A tryptophan, the only one in the target, lay on a helix at a site that combined aromatic side chains with arginines, lysines and a short C-terminal strand. The target was a DUF2508 family protein from Bacillaceae, and the binder was a 125-residue nanobody. Nobody measured binding; every structure and effect described here came from a computational prediction.

Target sequence: MFGRKQKLREEYDQKLINLMTTARKDWIHQKSLVDMSFEYDEELNYYKMTAEAKYFFLFREAKKRNLRIKV

Starting nanobody, numbered sequentially along the chain: AVQLQASGGGFVQPGGSLRLSCAASGFTVSDYTVGWFRQAPGKEREFVSAIFSPPSFTYYADSVKGRFTISRDNSKNTVYLQMNSLRAEDTATYYCAADNALIIVNPEPEDFDYWGQGTQVTVSS

The predicted pose of the binder on its target:
């Protein structure tokens, strides 16, 4: 019982870490596209803002769960 | 070589303000997590505040939230801690620390590889 509950929590924590890493990589990618654009592009800026919001949401989720994450 | 130099400590009355500086060399502060810890005599080093690599945001211990503000000036490769409404309980040696991690949730001293020398903050009436 203890080992299974511990294992499920560890798998969830790792999924959260992976999601945070992915969200940051997506933000970096979208930022680079925005920076390379000569003219304003509303869709590119929307994707960048969306990736940023996802990243901040995941951070708040990790904090709420008292997780110790280092990425 | 990575180096951090903390400065700006001093003596101040309760309710006063101080600004601490953490000047970095050997790395770019916006690529690292940079934070502040403090240690009062006879106590363990405790987390105060951190600023993360972009997309950045700031993080504060509950005991300082609303009174302290961490910021970063990339042109000077320096992180600041603006301390307002200081209390006697804030008296401690303050240390800046850095790590190449992009983000650290619920930071502890062992999460940071690089440490500066301390700067003393004394709040007394």
């Amino acid at each position: 019982m203890f080992g299974r509950k511990q294992k499920l929590r560890e798998e969830y924590d790792q999924k959260l870490i992976n999601l945070m890493t992915t969200a940051r990589k997506d933000w970096i990618h979208q930022k680079s596209l925005v920076d390379m654009s000569f003219e304003y592009d509303e869709e590119l800026n929307y994707y960048k803002m969306t990736a940023e919001a996802k990243y901040f949401f995941l951070f708040r989720e990790a904090k709420k769960r008292n997780l110790r994450i280092k990425v | 070589a990575v180096q951090l130099q903390a400065s700006g400590g001093g003596f101040v009355q309760p309710g006063g303000s101080l600004r601490l500086s953490c000047a970095a060399s050997g790395f770019t502060v916006s690529d690292y997590t940079v934070g502040w810890f403090r240690q009062a005599p006879g106590k363990e080093r405790e987390f105060v505040s951190a600023i993360f690599s972009p997309p950045s945001f700031t993080y504060y211990a509950d005991s300082v939230k609303g009174r302290f503000t961490i910021s970063r000036d990339n042109s000077k490769n320096t992180v600041y801690l603006q301390m307002n409404s200081l209390r006697a309980e804030d008296t401690a040696t303050y240390y800046c620390a850095a790590d190449n991690a992009l983000i650290i949730v619920n930071p502890e001293p062992e999460d940071f590889d690089y440490w500066g020398q301390g700067t003393q903050v004394t709040v007394s009436s």

At the outset, the binder's CDR2 lay against the target's helices, while CDR3 paired backbone to backbone with the strand. Each mutant was made from the best design up to that point, called the parent sequence, and compared with it.

The change L102E replaced a CDR3 leucine that rested against target Arg24 and Val71 and shared a backbone hydrogen bond with the latter. The predicted call was enhanced binding, and this mutant became the parent sequence. Glutamate kept the backbone bond and formed a salt bridge with Arg24, which suggested that a negative charge suited this spot better than hydrocarbon alone.

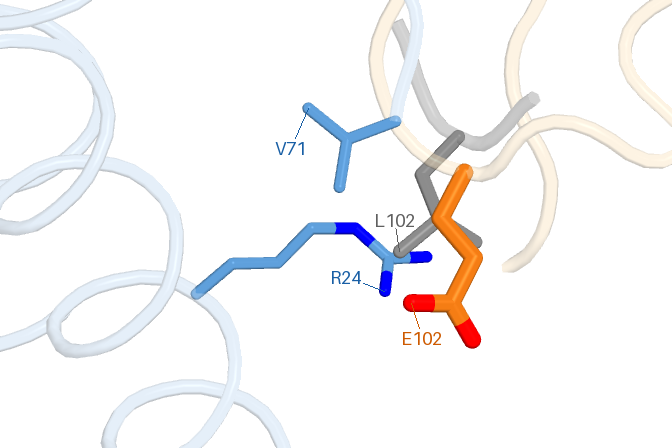
L102E beside target Arg24 and Val71, with the old side chain in gray, the new one in orange and target residues in blue. The close-ups each come from a single predicted structure, whose polar contacts are dashed; the description keeps to bonds found in a majority of the models.

D111L altered a CDR3 aspartate that made a salt bridge with target Arg68 and a backbone hydrogen bond to Lys70. Had the binder taken on this change, the predicted result would have been a large loss of binding. The mutant could not be placed reliably on the target, so the missing charge was only a plausible cause.

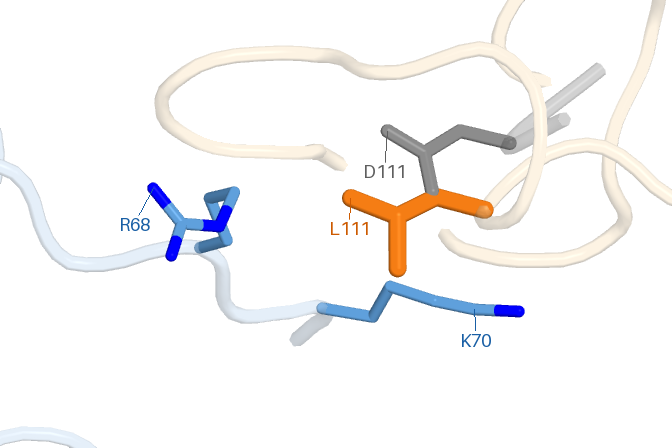
D111L with target Arg68 and Lys70.

S53D exchanged a CDR2 serine that hydrogen-bonded to target Arg24. With aspartate swapped in, the mutant was expected to bind much like the parent sequence, which stayed in place. The new residue found no stable partner, while neighboring prolines shifted their contacts. Apparently the serine's bond was dispensable, and an acid near Arg24 did not guarantee a salt bridge.

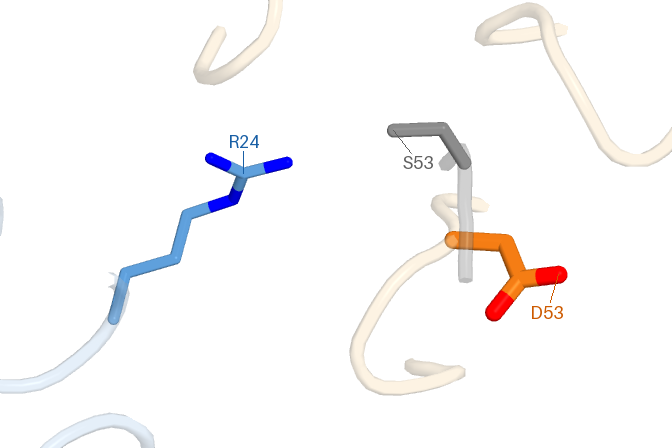
S53D with target Arg24.

A101I enlarged a CDR3 alanine that sat against target Lys70. The prediction came back as reduced binding, and alanine stayed. Isoleucine reached target Val71 as well as Lys70, so the contacts did not explain the loss; its bulk may have strained the adjacent strand pairing.

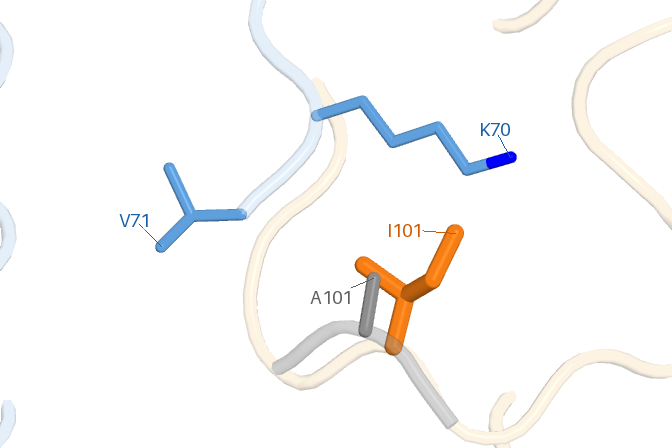
A101I with target Lys70 and Val71.

I104T put threonine in place of a CDR3 isoleucine that only grazed target Phe59, Ile69 and Lys70. Adopting it would have meant a steep fall in predicted binding. No trustworthy bound arrangement emerged. Despite its light contacts, the hydrophobic side chain may have helped hold the loop in shape.

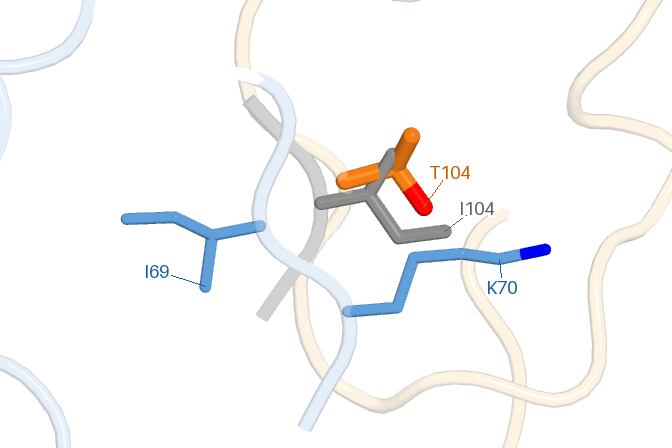
I104T with target Ile69 and Lys70.

D111W returned to the aspartate that paired with target Arg68 and made a backbone hydrogen bond to Lys70. With tryptophan there, the nanobody ended up a weaker predicted binder, and the change was dropped. The new residue kept the backbone bond and lay along target Arg68, Ile69 and Lys70, but its salt bridge was gone, and binder Glu108 replaced Glu110 as a partner for Arg68. Together with the leucine result, this suggested that packing could not fully replace the charge.

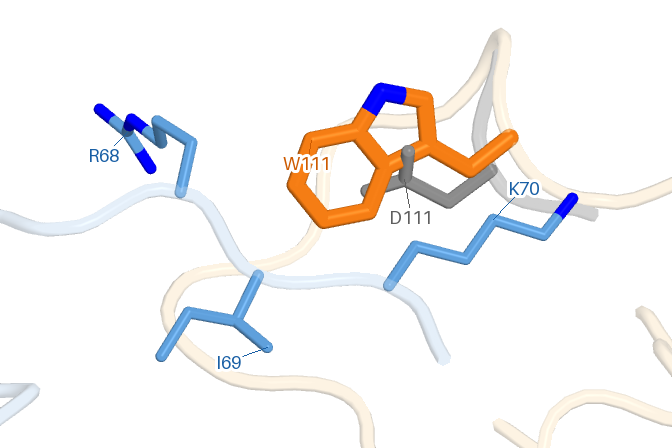
D111W with target Arg68, Ile69 and Lys70.

I103F changed a CDR3 isoleucine that touched target Met20 and Arg24 and paired with the backbone of Val71. The computed verdict was essentially unchanged binding, so isoleucine remained. Phenylalanine preserved those interactions and added packing against target Phe59 and Val71. There seemed to be room for a ring but no reward for it.

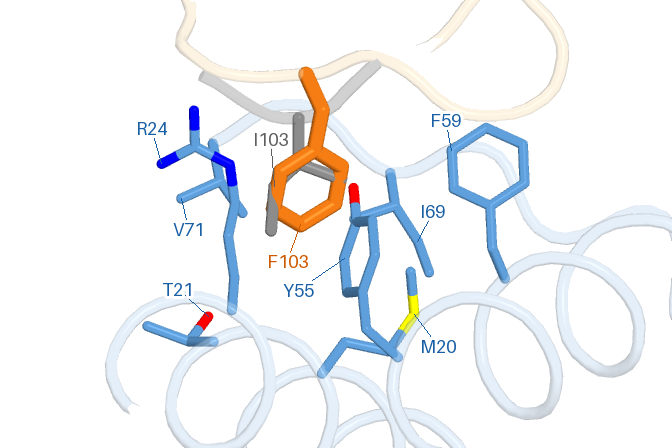
I103F with target Met20, Thr21, Arg24, Tyr55, Phe59, Ile69 and Val71.

Y59V and I104L came together. The CDR2 tyrosine had leaned on target Phe59 and Lys63, and the CDR3 isoleucine had brushed Phe59, Ile69 and Lys70. Taking on both improved predicted binding, and both entered the parent sequence. The valine retained only target Phe59, the leucine settled against Lys70, and binder Glu102 gained a backbone hydrogen bond to target Arg24. CDR3 may have seated better, though neither change was tested alone.

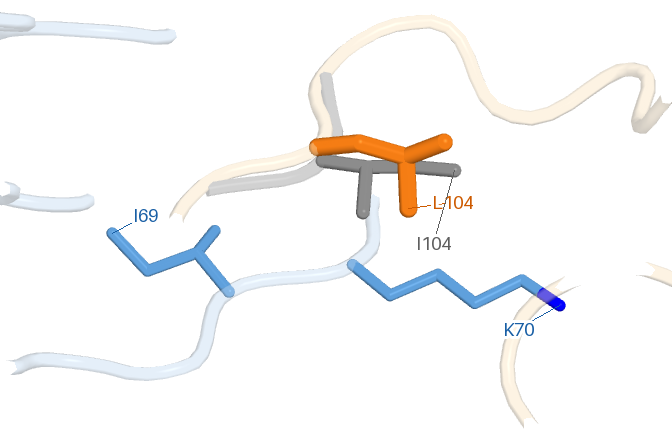
I104L with target Ile69 and Lys70.

F52Y and L104T jointly altered a CDR2 phenylalanine touching target Phe59 and the leucine now against Lys70. Swapping them in gave a far weaker binder in the prediction, and neither was kept. Tyrosine still met Phe59, but threonine only skimmed the target. The earlier I104T result made threonine the likelier culprit, without clearing the tyrosine.

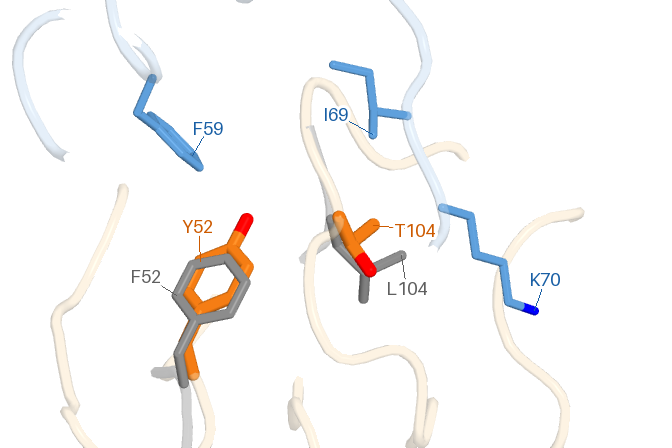
L104T and F52Y with target Phe59, Ile69 and Lys70.

I103L revisited the isoleucine that contacted target Met20 and Arg24 and bonded to the Val71 backbone. The predicted call was no real effect on binding, and the parent sequence stood. Leucine kept the backbone bond and met target Met20, Tyr55, Ile69 and Val71, while binder Glu102 lost its salt bridge to Arg24. The gains and losses may have cancelled.

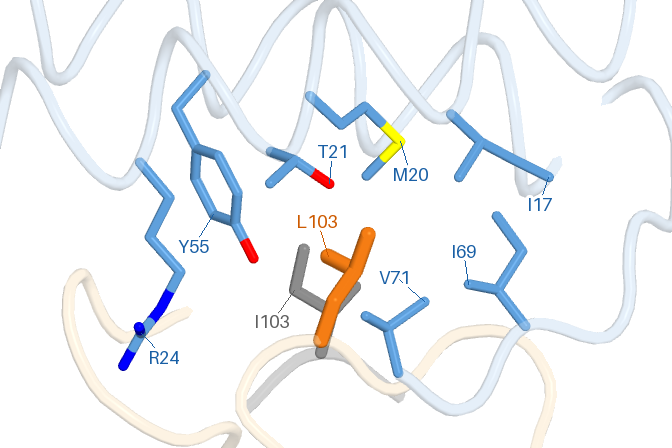
I103L with target Ile17, Met20, Thr21, Arg24, Tyr55, Ile69 and Val71.

N106E and D113E were combined in CDR3. The asparagine had touched target Lys63 and hydrogen-bonded to the Leu67 backbone, whereas the aspartate scarcely reached Lys70. Had the binder accepted the pair, modelled binding would have dropped sharply. Binder Glu106 made only glancing contacts, and Glu113 had no persistent ones. Glutamate lacks asparagine's side-chain hydrogen-bond donor, a possible explanation, although the two changes were not separated.

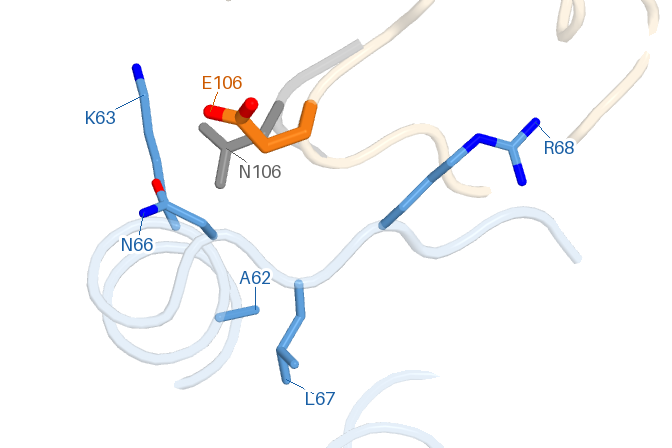
N106E with target Ala62, Lys63, Asn66, Leu67 and Arg68.

P55L replaced a CDR2 proline then lying against target Trp27, Ile28 and Lys31. With leucine in, computed binding ended up about level with the parent sequence, and proline was retained. Leucine contacted target Trp27, Glu52 and Tyr55, seemingly trading one patch of packing for a comparable one.

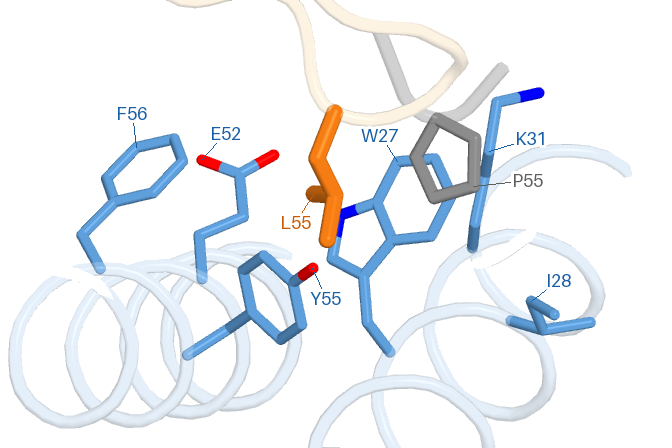
P55L with target Trp27, Ile28, Lys31, Glu52, Tyr55 and Phe56.

S56V and A101L changed a CDR2 serine in faint contact with target Trp27 and the CDR3 alanine against Lys70. The prediction was greatly reduced binding, and both were set aside. Valine just brushed target Phe56, leucine touched Lys70 and Val71, and binder Asp99 lost its salt bridge to Lys70. As with A101I, crowding near that lysine was plausible, but the valine could also have contributed.

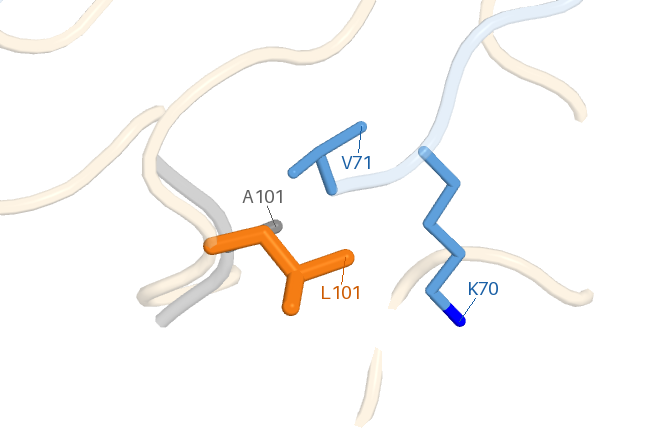
A101L with target Lys70 and Val71.

F57D and D99Y replaced a CDR2 phenylalanine resting on target Phe56 and Phe59 and the CDR3 aspartate paired with Lys70. Carrying them forward would have cost a great deal of predicted binding. Binder Asp57 formed a salt bridge with target Arg24 and touched Trp27 and Phe56, while Tyr99 met Lys70 without a charge pair. Neither binder position 57 nor Phe52 still packed against target Phe59. The new bridge probably could not offset these losses, whose separate costs remained unknown.

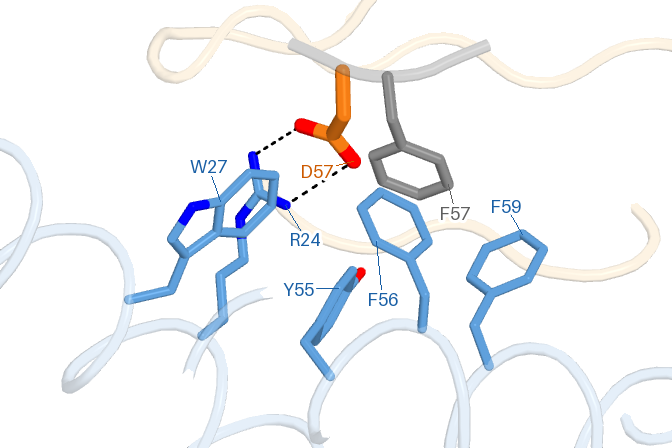
F57D with target Arg24, Trp27, Tyr55, Phe56 and Phe59.

P54S substituted a CDR2 proline that by then hardly reached target Arg24. With serine swapped in, the nanobody came out a stronger predicted binder and became the parent sequence. Serine made a backbone hydrogen bond to Arg24 and nestled against target Trp27. Removing the proline ring may have let the loop settle closer to the helix.

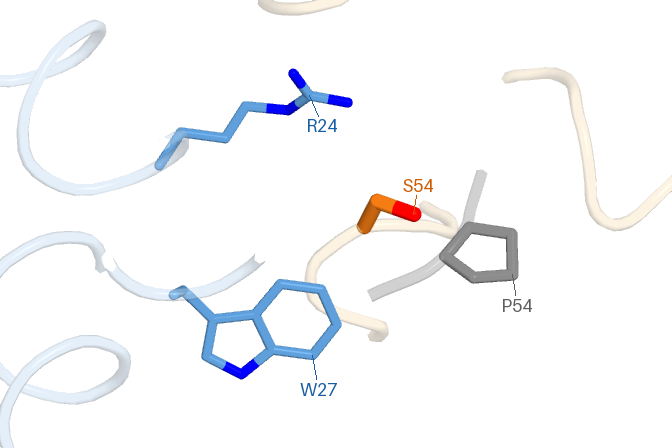
P54S with target Arg24 and Trp27.

F52G removed the CDR2 side chain that bore on target Phe59. The computed call was reduced binding, so phenylalanine stayed. Glycine held no lasting contact, and binder Pro55 and Phe57 lost their hold on target Glu52 and Tyr55, respectively. The ring probably supported the surrounding loop as well as touching the target.

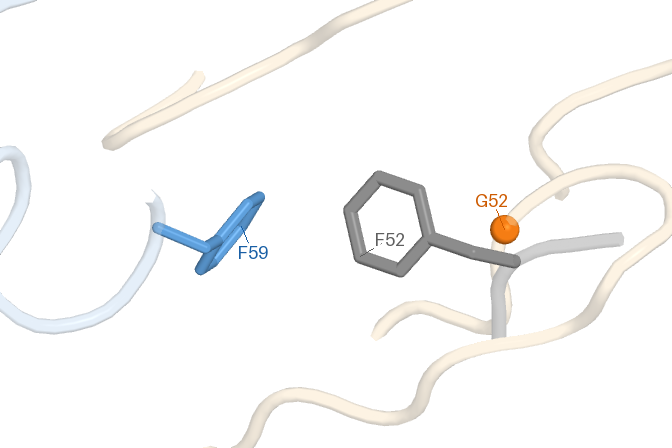
F52G with target Phe59.

P55L was tried again, now beside binder Ser54, with the proline contacting target Trp27, Glu52, Tyr55 and Phe56. Had this parent sequence taken it on, the expected result would have been a large loss of binding. Leucine reached only target Trp27 and Ile28, and Ser54 lost its backbone bond to Arg24. Since the same change had been neutral beside binder Pro54, the loop may have needed at least one proline to keep its shape.

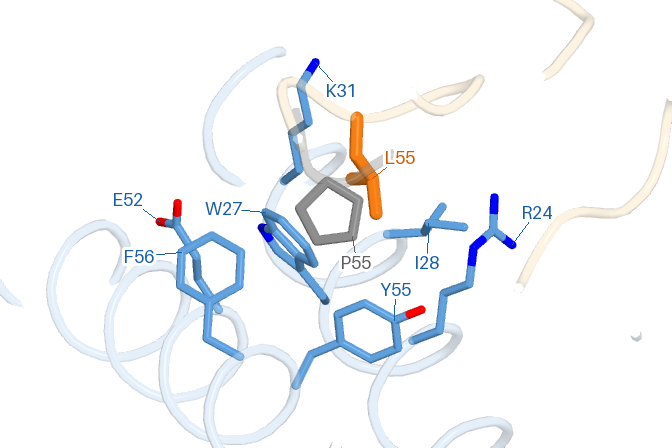
P55L with target Arg24, Trp27, Ile28, Lys31, Glu52, Tyr55 and Phe56.

The best design of the series carried P54S, Y59V, L102E and I104L. Its predicted binding ranked far above that of the starting nanobody, with moderate confidence in the modelled interface.

Final sequence: AVQLQASGGGFVQPGGSLRLSCAASGFTVSDYTVGWFRQAPGKEREFVSAIFSSPSFTVYADSVKGRFTISRDNSKNTVYLQMNSLRAEDTATYYCAADNAEILVNPEPEDFDYWGQGTQVTVSS

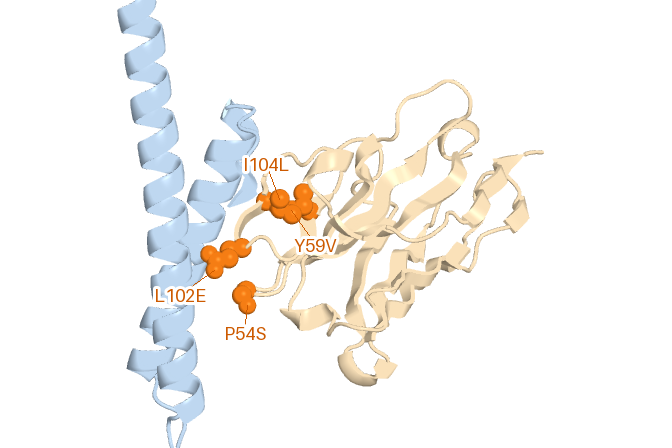
The whole final complex, with the target in pale blue, the binder in pale orange and side chains that differ from the start as orange spheres.

Overall, the predictions favored a CDR3 whose positions 102, 103 and 105 paired with the backbone of target Val71 and Ile69, with acids placed to meet the surrounding positive charges. Binder Glu102 met target Arg24, binder Asp99 met target Lys70, and binder Glu110 and Asp111 met target Arg68. Within that loop they favored a small alanine at 101, a hydrophobic residue at 103, where isoleucine, leucine and phenylalanine fared alike, and leucine or isoleucine at 104. Support for Asp99 and Asn106 came only from paired changes, and Val105 and Glu110 were never varied.

In CDR2, the predictions favored aromatic rings at binder positions 52 and 57 against the patch formed by target Tyr55, Phe56 and Phe59, with serine at 54 and proline at 55 beside target Trp27. Valine sufficed at binder position 59, although both it and position 57 were changed only in pairs. The predictions argued against bulk at 101, threonine at 104, a hydrophobic replacement for the acid at 111, glycine at 52, and removing both prolines at 54 and 55.